The target was an orphan protein from Shewanella.

Target sequence: MEELINSAREINTKKLVVLCRLEPGCLGPDGAEHINTFCQIAERALVNLNADVCHWFLAPRLDKSLVEIQYSLAGKVLSRDKAVKFIGSFDQDLDDIEERFEDKLTQLINQYIARKRQT

Starting minibinder: SKLFDSFTPEQKKAVEEFGKLVLEKLIELAGMSDKEVKERAEEYIQIAEKSSEKLKEVLPEKDFQIYYNEIMKLLLGFIINKVAVYMVLNN

All structures and outcomes here were predicted rather than measured, and real binding may differ.

Following Gly77Phe, the first change, the complex showed improved predicted binding. Glycine, in the binder's fourth helix, had made no steady contact, whereas the new ring lay against the target's Asp52, Val53 and Phe90. It probably filled space that a residue without a side chain had left empty. This variant became the running best.

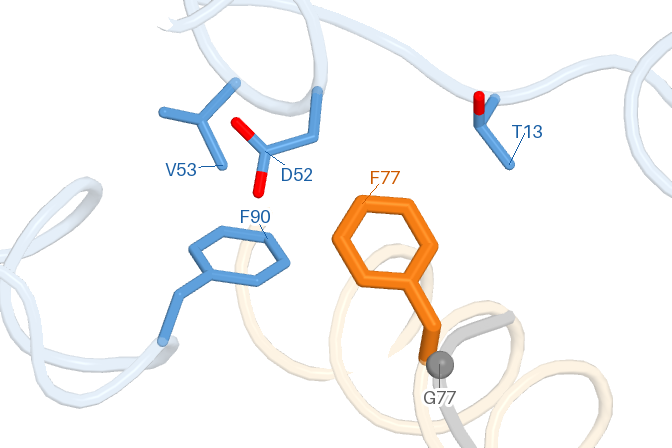
Gly77Phe, with the old residue in gray, the new side chain in orange, and target Thr13, Asp52, Val53 and Phe90 in blue. In every panel, a dashed line is a polar contact in that particular model; a bond that most other predictions lack is treated as absent in the text.

The variant with Leu26Phe and Asn81Trp was expected to bind far less avidly than the running best. Leu26, in the second helix, had touched target Ile11. Asn81, in the fourth, had rested against target Thr13 and Phe90 and hydrogen-bonded to the backbone of Lys14. Tryptophan may have been unable to reproduce that fit, but the variant could not be placed reliably on the target, and neither change was kept.

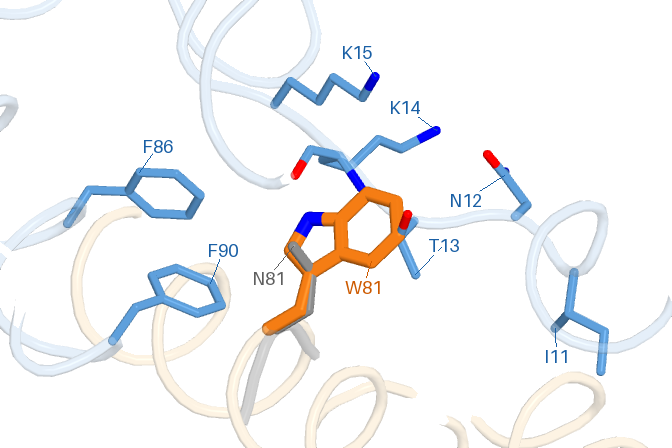
Asn81Trp laid onto the earlier pose, beside target Thr13, Lys14, Phe86 and Phe90.

Leu26Arg, Leu74Pro and Val88Met together were predicted to weaken the complex greatly, and were dropped. In the fourth helix, Leu74 had met target Ile5 and Ala8, while Val88 had nestled among target Leu73, Leu78, Lys82, Lys85 and Phe86. No dependable arrangement emerged afterward. Proline tends to break helices, though a charge near target Ile11 or a longer side chain at 88 could also have hurt.

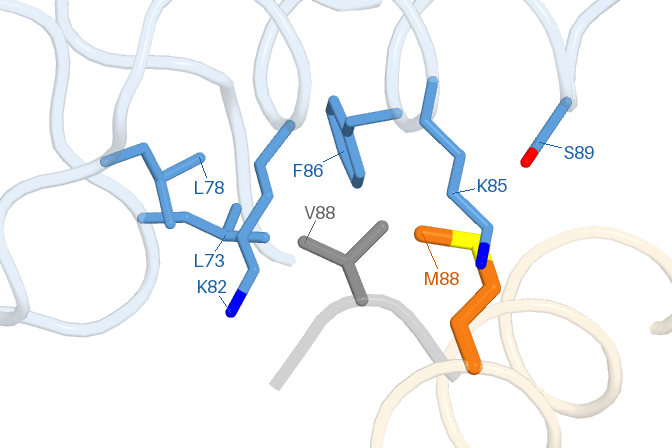
Val88Met laid onto the earlier pose, among target Leu73, Leu78, Lys82, Lys85 and Phe86.

After Val15Thr and Gly19Val, both in the second helix, modelled binding improved. Val15 had only grazed target Met1, and Gly19 target Leu4. Now Thr15 sat against Met1 and Val19 against both, while the binder's Phe4, Glu16 and Lys20 joined in. Better coverage of the target's greasy N-terminus seemingly outweighed some contacts lost nearby. Both changes entered the running best.

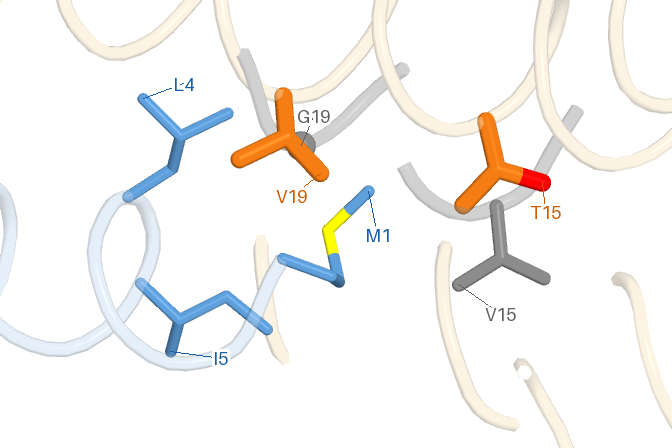
Gly19Val and Val15Thr with target Met1, Leu4 and Ile5.

The Val19Leu and Asn81Glu variant was predicted to bind much less tightly, and was discarded. Val19 had covered target Met1 and Leu4, and Asn81 had bonded to the target backbone, but now the binder found no convincing position. Leucine may have been too large, or glutamate, which is charged and cannot normally donate a side-chain hydrogen bond, a poor substitute for the amide.

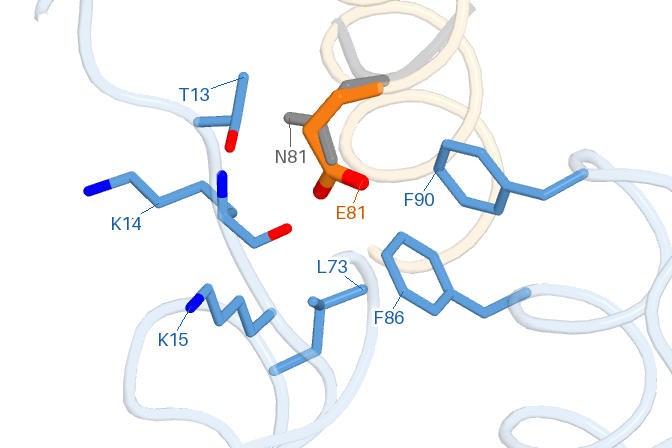
Asn81Glu laid onto the earlier pose, near target Thr13, Lys14 and Phe90.

Ala84Gly alone was expected to weaken the complex severely. The alanine's methyl group had projected from the fourth helix onto target Phe86 and Phe90, and without it the binder's placement became uncertain. Glycine probably cost both hydrophobic contact and helix stability, so alanine stayed.

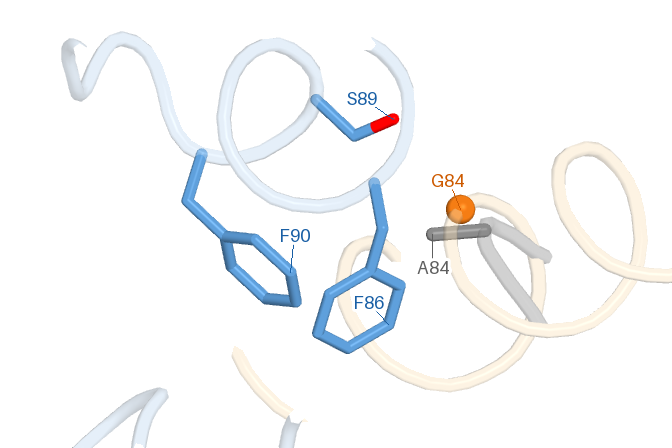
Ala84Gly laid onto the earlier pose, facing target Phe86, Ser89 and Phe90.

Following Ile80Val, predicted binding was about the same. Isoleucine, a turn before Ala84, had reached target Ser89 and Phe90, while the shorter valine reached only Phe90. The serine contact apparently mattered little, and the running best remained as it was.

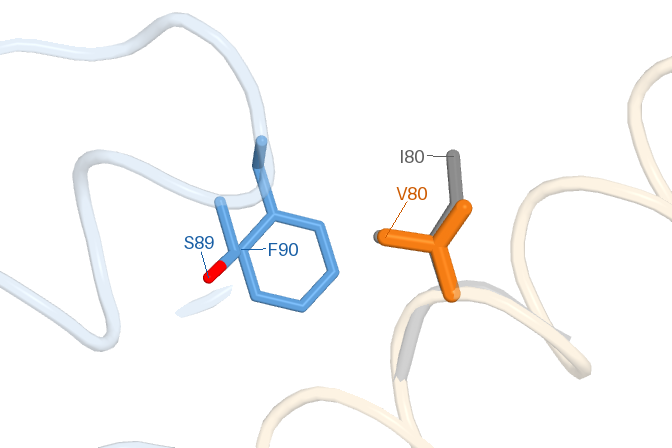
Ile80Val beside target Ser89 and Phe90.

The variant carrying Leu26Met, Ala84Val and Asn91Glu was expected to bind far less avidly. Met26 added target Ile11 to its contact with Ala8, and Glu91, at the binder's tail, gained a salt bridge to target Lys85. But Val84 met target Phe86 and Ser89 instead of Phe86 and Phe90. Branched valine may have crowded that spot, although its effect was not isolated. All three changes were set aside.

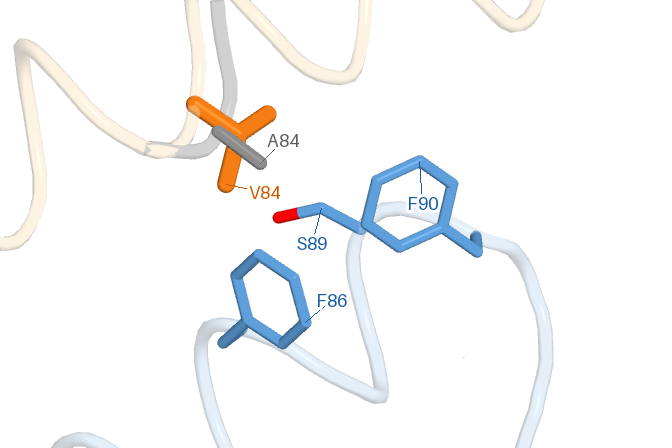
Ala84Val with target Phe86, Ser89 and Phe90.

Lys38Glu, Leu74Ile and Phe77Lys were together predicted to weaken the complex, and were not kept. Position 38, in the third helix, made no steady contact either way, and Ile74 added target Ala8 to leucine's contact with Arg9. Phe77 had lain against target Thr13, Asp52, Val53 and Phe90, whereas lysine merely brushed Asp52. A nearby opposite charge was probably poor compensation for the ring's broad contact.

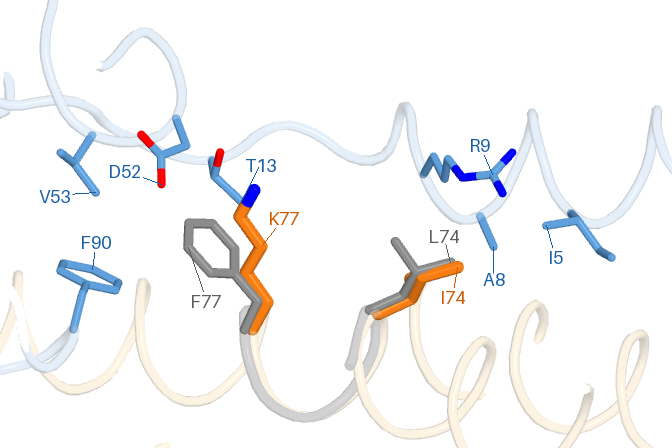
Leu74Ile and Phe77Lys with target Ala8, Arg9, Asp52, Val53 and Phe90.

With Leu74Met and Ala84Val, computed binding fell sharply, leaving the running best in place. Position 74 traded target Arg9 for Ala8. Val84 again exchanged target Phe90 for Ser89, and binder Phe77 lost target Val53. Seeing valine in another large setback strengthened the suspicion that position 84 had little spare room.

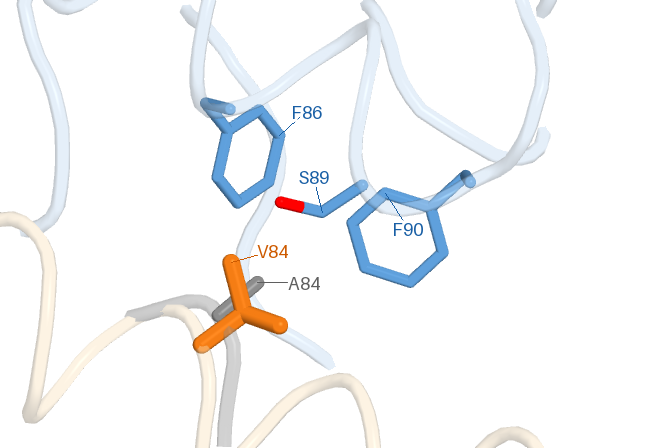
Ala84Val opposite target Phe86, Ser89 and Phe90.

The Ile80Thr and Val85Thr variant was predicted to bind more avidly, and became the running best. Thr80 retained target Ser89 and Phe90. Thr85, further along the fourth helix, kept target Leu73 but lost Lys14, and binder Ala84 lost target Phe90. Threonine offers valine's shape with a hydroxyl, which might suit partly exposed sites, but the contacts did not explain the gain.

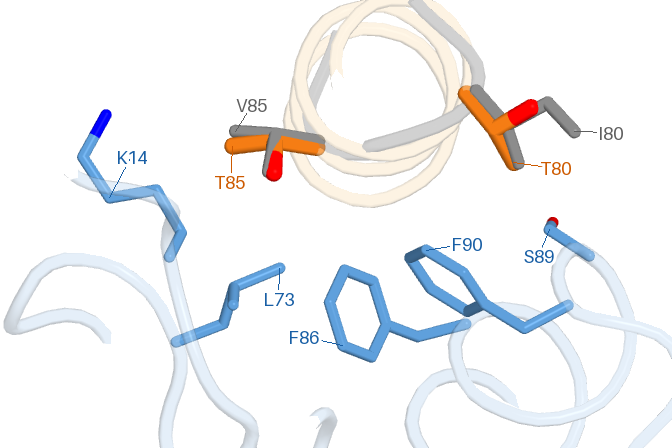
Val85Thr and Ile80Thr with target Lys14, Leu73, Ser89 and Phe90.

Glu17Asp and Glu42Lys were expected to leave the complex essentially unchanged. These positions, in the second and third helices, had no lasting contact with the target before or after, which probably explained why even a charge reversal made no clear difference. Neither was carried forward.

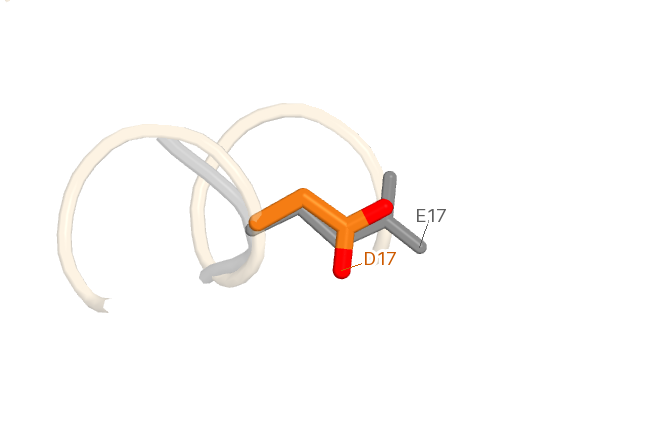
Glu17Asp, with no target residue close enough to be drawn.

Following Leu74Phe, the complex showed impaired predicted binding. The ring kept leucine's contact with target Arg9 and added Ile5. Around it, however, binder Glu70 lost its salt bridge to Arg9, binder Ile71 lost Ile5, and binder Lys20 lost target Leu4. The extra bulk seemed to come at its neighbours' expense, and the running best kept leucine.

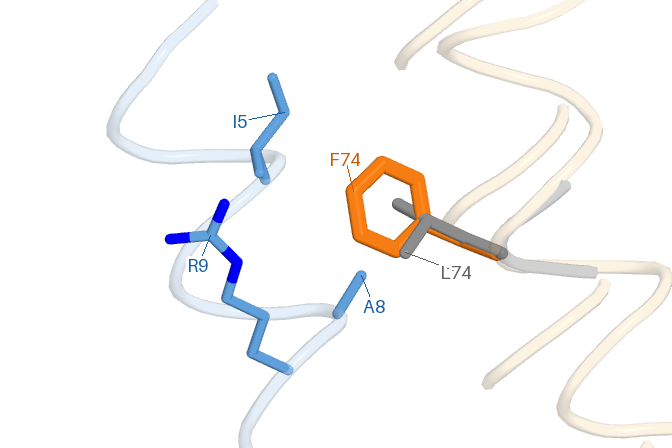
Leu74Phe beside target Ile5, Ala8 and Arg9.

The Leu26Met and Asn81Tyr variant was expected to bind far more weakly, and was rejected. Met26 again added target Ile11 to Ala8. Tyr81 lay against target Lys14, Phe86 and Phe90 but lacked the backbone hydrogen bond, and target Thr13 slipped away from binder positions 77, 78 and 81. Aromatic contact apparently could not replace the asparagine's compact polar fit.

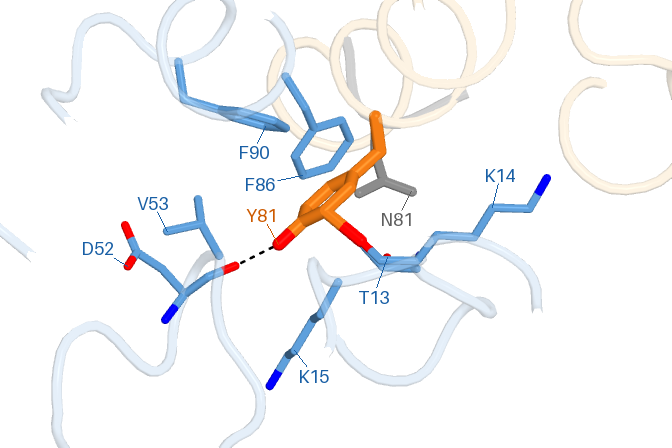
Asn81Tyr among target Thr13, Lys14, Phe86 and Phe90.

Thr15Tyr with Phe78Val was predicted to loosen the complex, so neither was adopted. Tyr15 still touched target Met1, but binder Phe4 no longer did. In the fourth helix, Phe78 had spanned target Ile11 and Thr13, while valine reached only Ile11. The salt bridge from binder Glu70 to target Arg9 also disappeared. Either added bulk at 15 or lost reach at 78 could have been responsible.

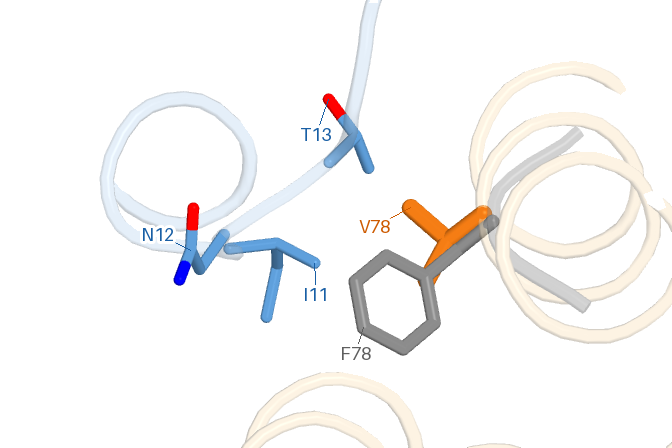
Phe78Val beside target Ile11, Asn12 and Thr13.

After Ile71Met, Leu74Phe and Phe78Ile, modelled binding improved, and all three joined the running best. Ile71 had rested on target Ile5, whereas methionine only skimmed Ile5 and Ala8. Phe74 spread across target Ile5, Ala8 and Arg9, and Ile78 kept target Thr13 while giving up Ile11. Target Lys14 gained a salt bridge from binder Asp34, though it also came near the like charge of binder Lys82. The phenylalanine that had been unfavorable alone now coexisted with the Glu70 salt bridge, perhaps because a flexible neighbour on one side and a smaller one on the other gave it room.

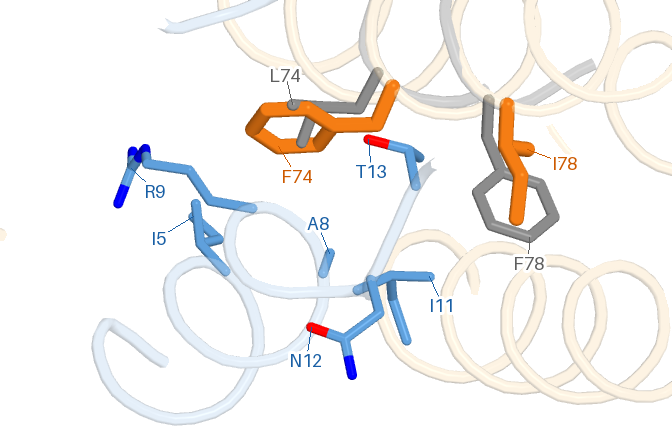
Leu74Phe and Phe78Ile with target Ile5, Ala8, Arg9, Ile11 and Thr13.

The Thr80Ile variant was expected to bind about as well as the running best, which kept threonine. Both side chains touched target Ser89 and Phe90. This reversal suggested that the earlier gain from the threonine pair owed more to Val85Thr, although the surroundings had since changed.

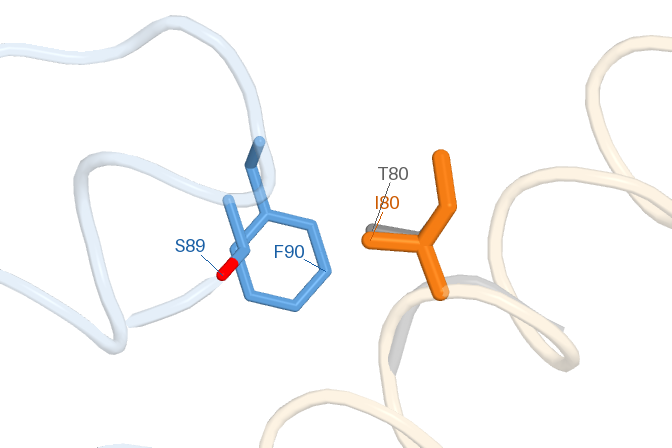
Thr80Ile beside target Ser89 and Phe90.

Met71Ile and Asn81Ser were predicted to weaken the complex greatly, and were left behind. Neither new residue held a steady contact, and the binder shifted, its Tyr67 losing target Ile5 and its Val88 losing target Lys85. Serine was probably too short to reach the backbone of target Lys14 as asparagine had, though restoring isoleucine beside binder Phe74 may have contributed.

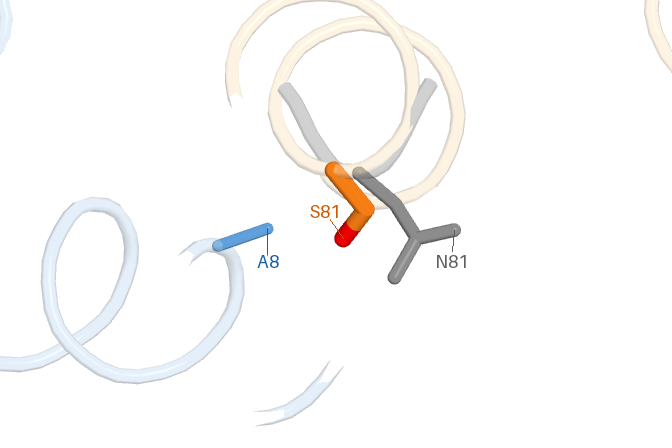
Asn81Ser, with the old binder laid onto the new pose and target Ala8 drawn.

Following Leu23Phe, predicted binding declined. Leucine, in the second helix, had touched target Ser7 and Ala8, whereas the ring met Leu4, Ile5 and Ala8. Binder Leu26 lost target Ala8 and Ile11, and binder Asp34 lost its salt bridge. The ring may have levered this region away, at a cost that distant new contacts with target Leu73 did not repay. Leucine stayed.

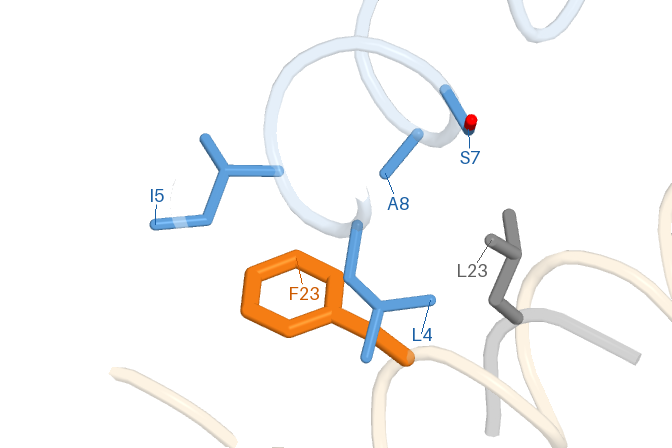
Leu23Phe with target Leu4, Ile5, Ser7 and Ala8.

The best design overall carried Val15Thr, Gly19Val, Ile71Met, Leu74Phe, Gly77Phe, Phe78Ile, Ile80Thr and Val85Thr. It had a confidently modelled interface and was predicted to bind far better than the starting design.

Final sequence: SKLFDSFTPEQKKATEEFVKLVLEKLIELAGMSDKEVKERAEEYIQIAEKSSEKLKEVLPEKDFQIYYNEMMKFLLFIITNKVATYMVLNN

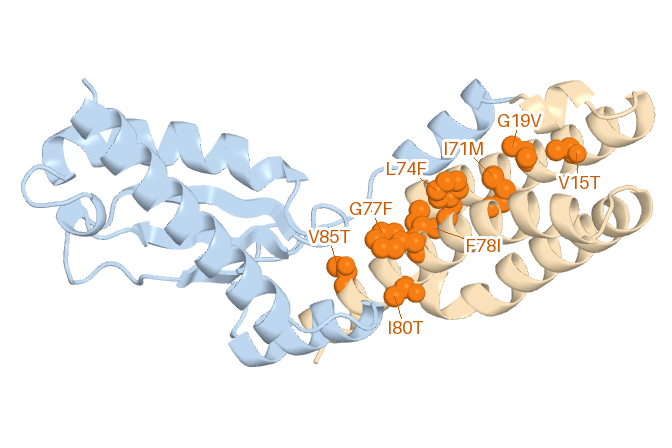
The whole final complex, with the target pale blue, the binder pale orange and the side chains that differ from the start as orange spheres.

For this target, the predictions favored a largely hydrophobic fourth helix with a precise polar anchor. That anchor was Asn81, bonded to the backbone of target Lys14. Every variant replacing it fared far worse, though each also carried another change. Around it, the predictions favored an aromatic ring at 77 against target Val53 and Phe90, and alanine at 84 against target Phe86. Val88 occupied the patch around target Leu78, threonine probably helped at 85, and position 80 accepted isoleucine, valine or threonine.

Along the target's N-terminal helix, the favored binder covered Met1 and Leu4 with its own Thr15 and Val19, kept leucine at 23 and 26, and used Phe74 in company with Met71 and Ile78. Its Glu70 and Asp34 paired with target Arg9 and Lys14. The predictions argued against glycine and probably valine at 84, lysine at 77, proline within the fourth helix, and rings that gained contacts while costing their neighbours theirs, as Phe23 and the unaccompanied Phe74 did.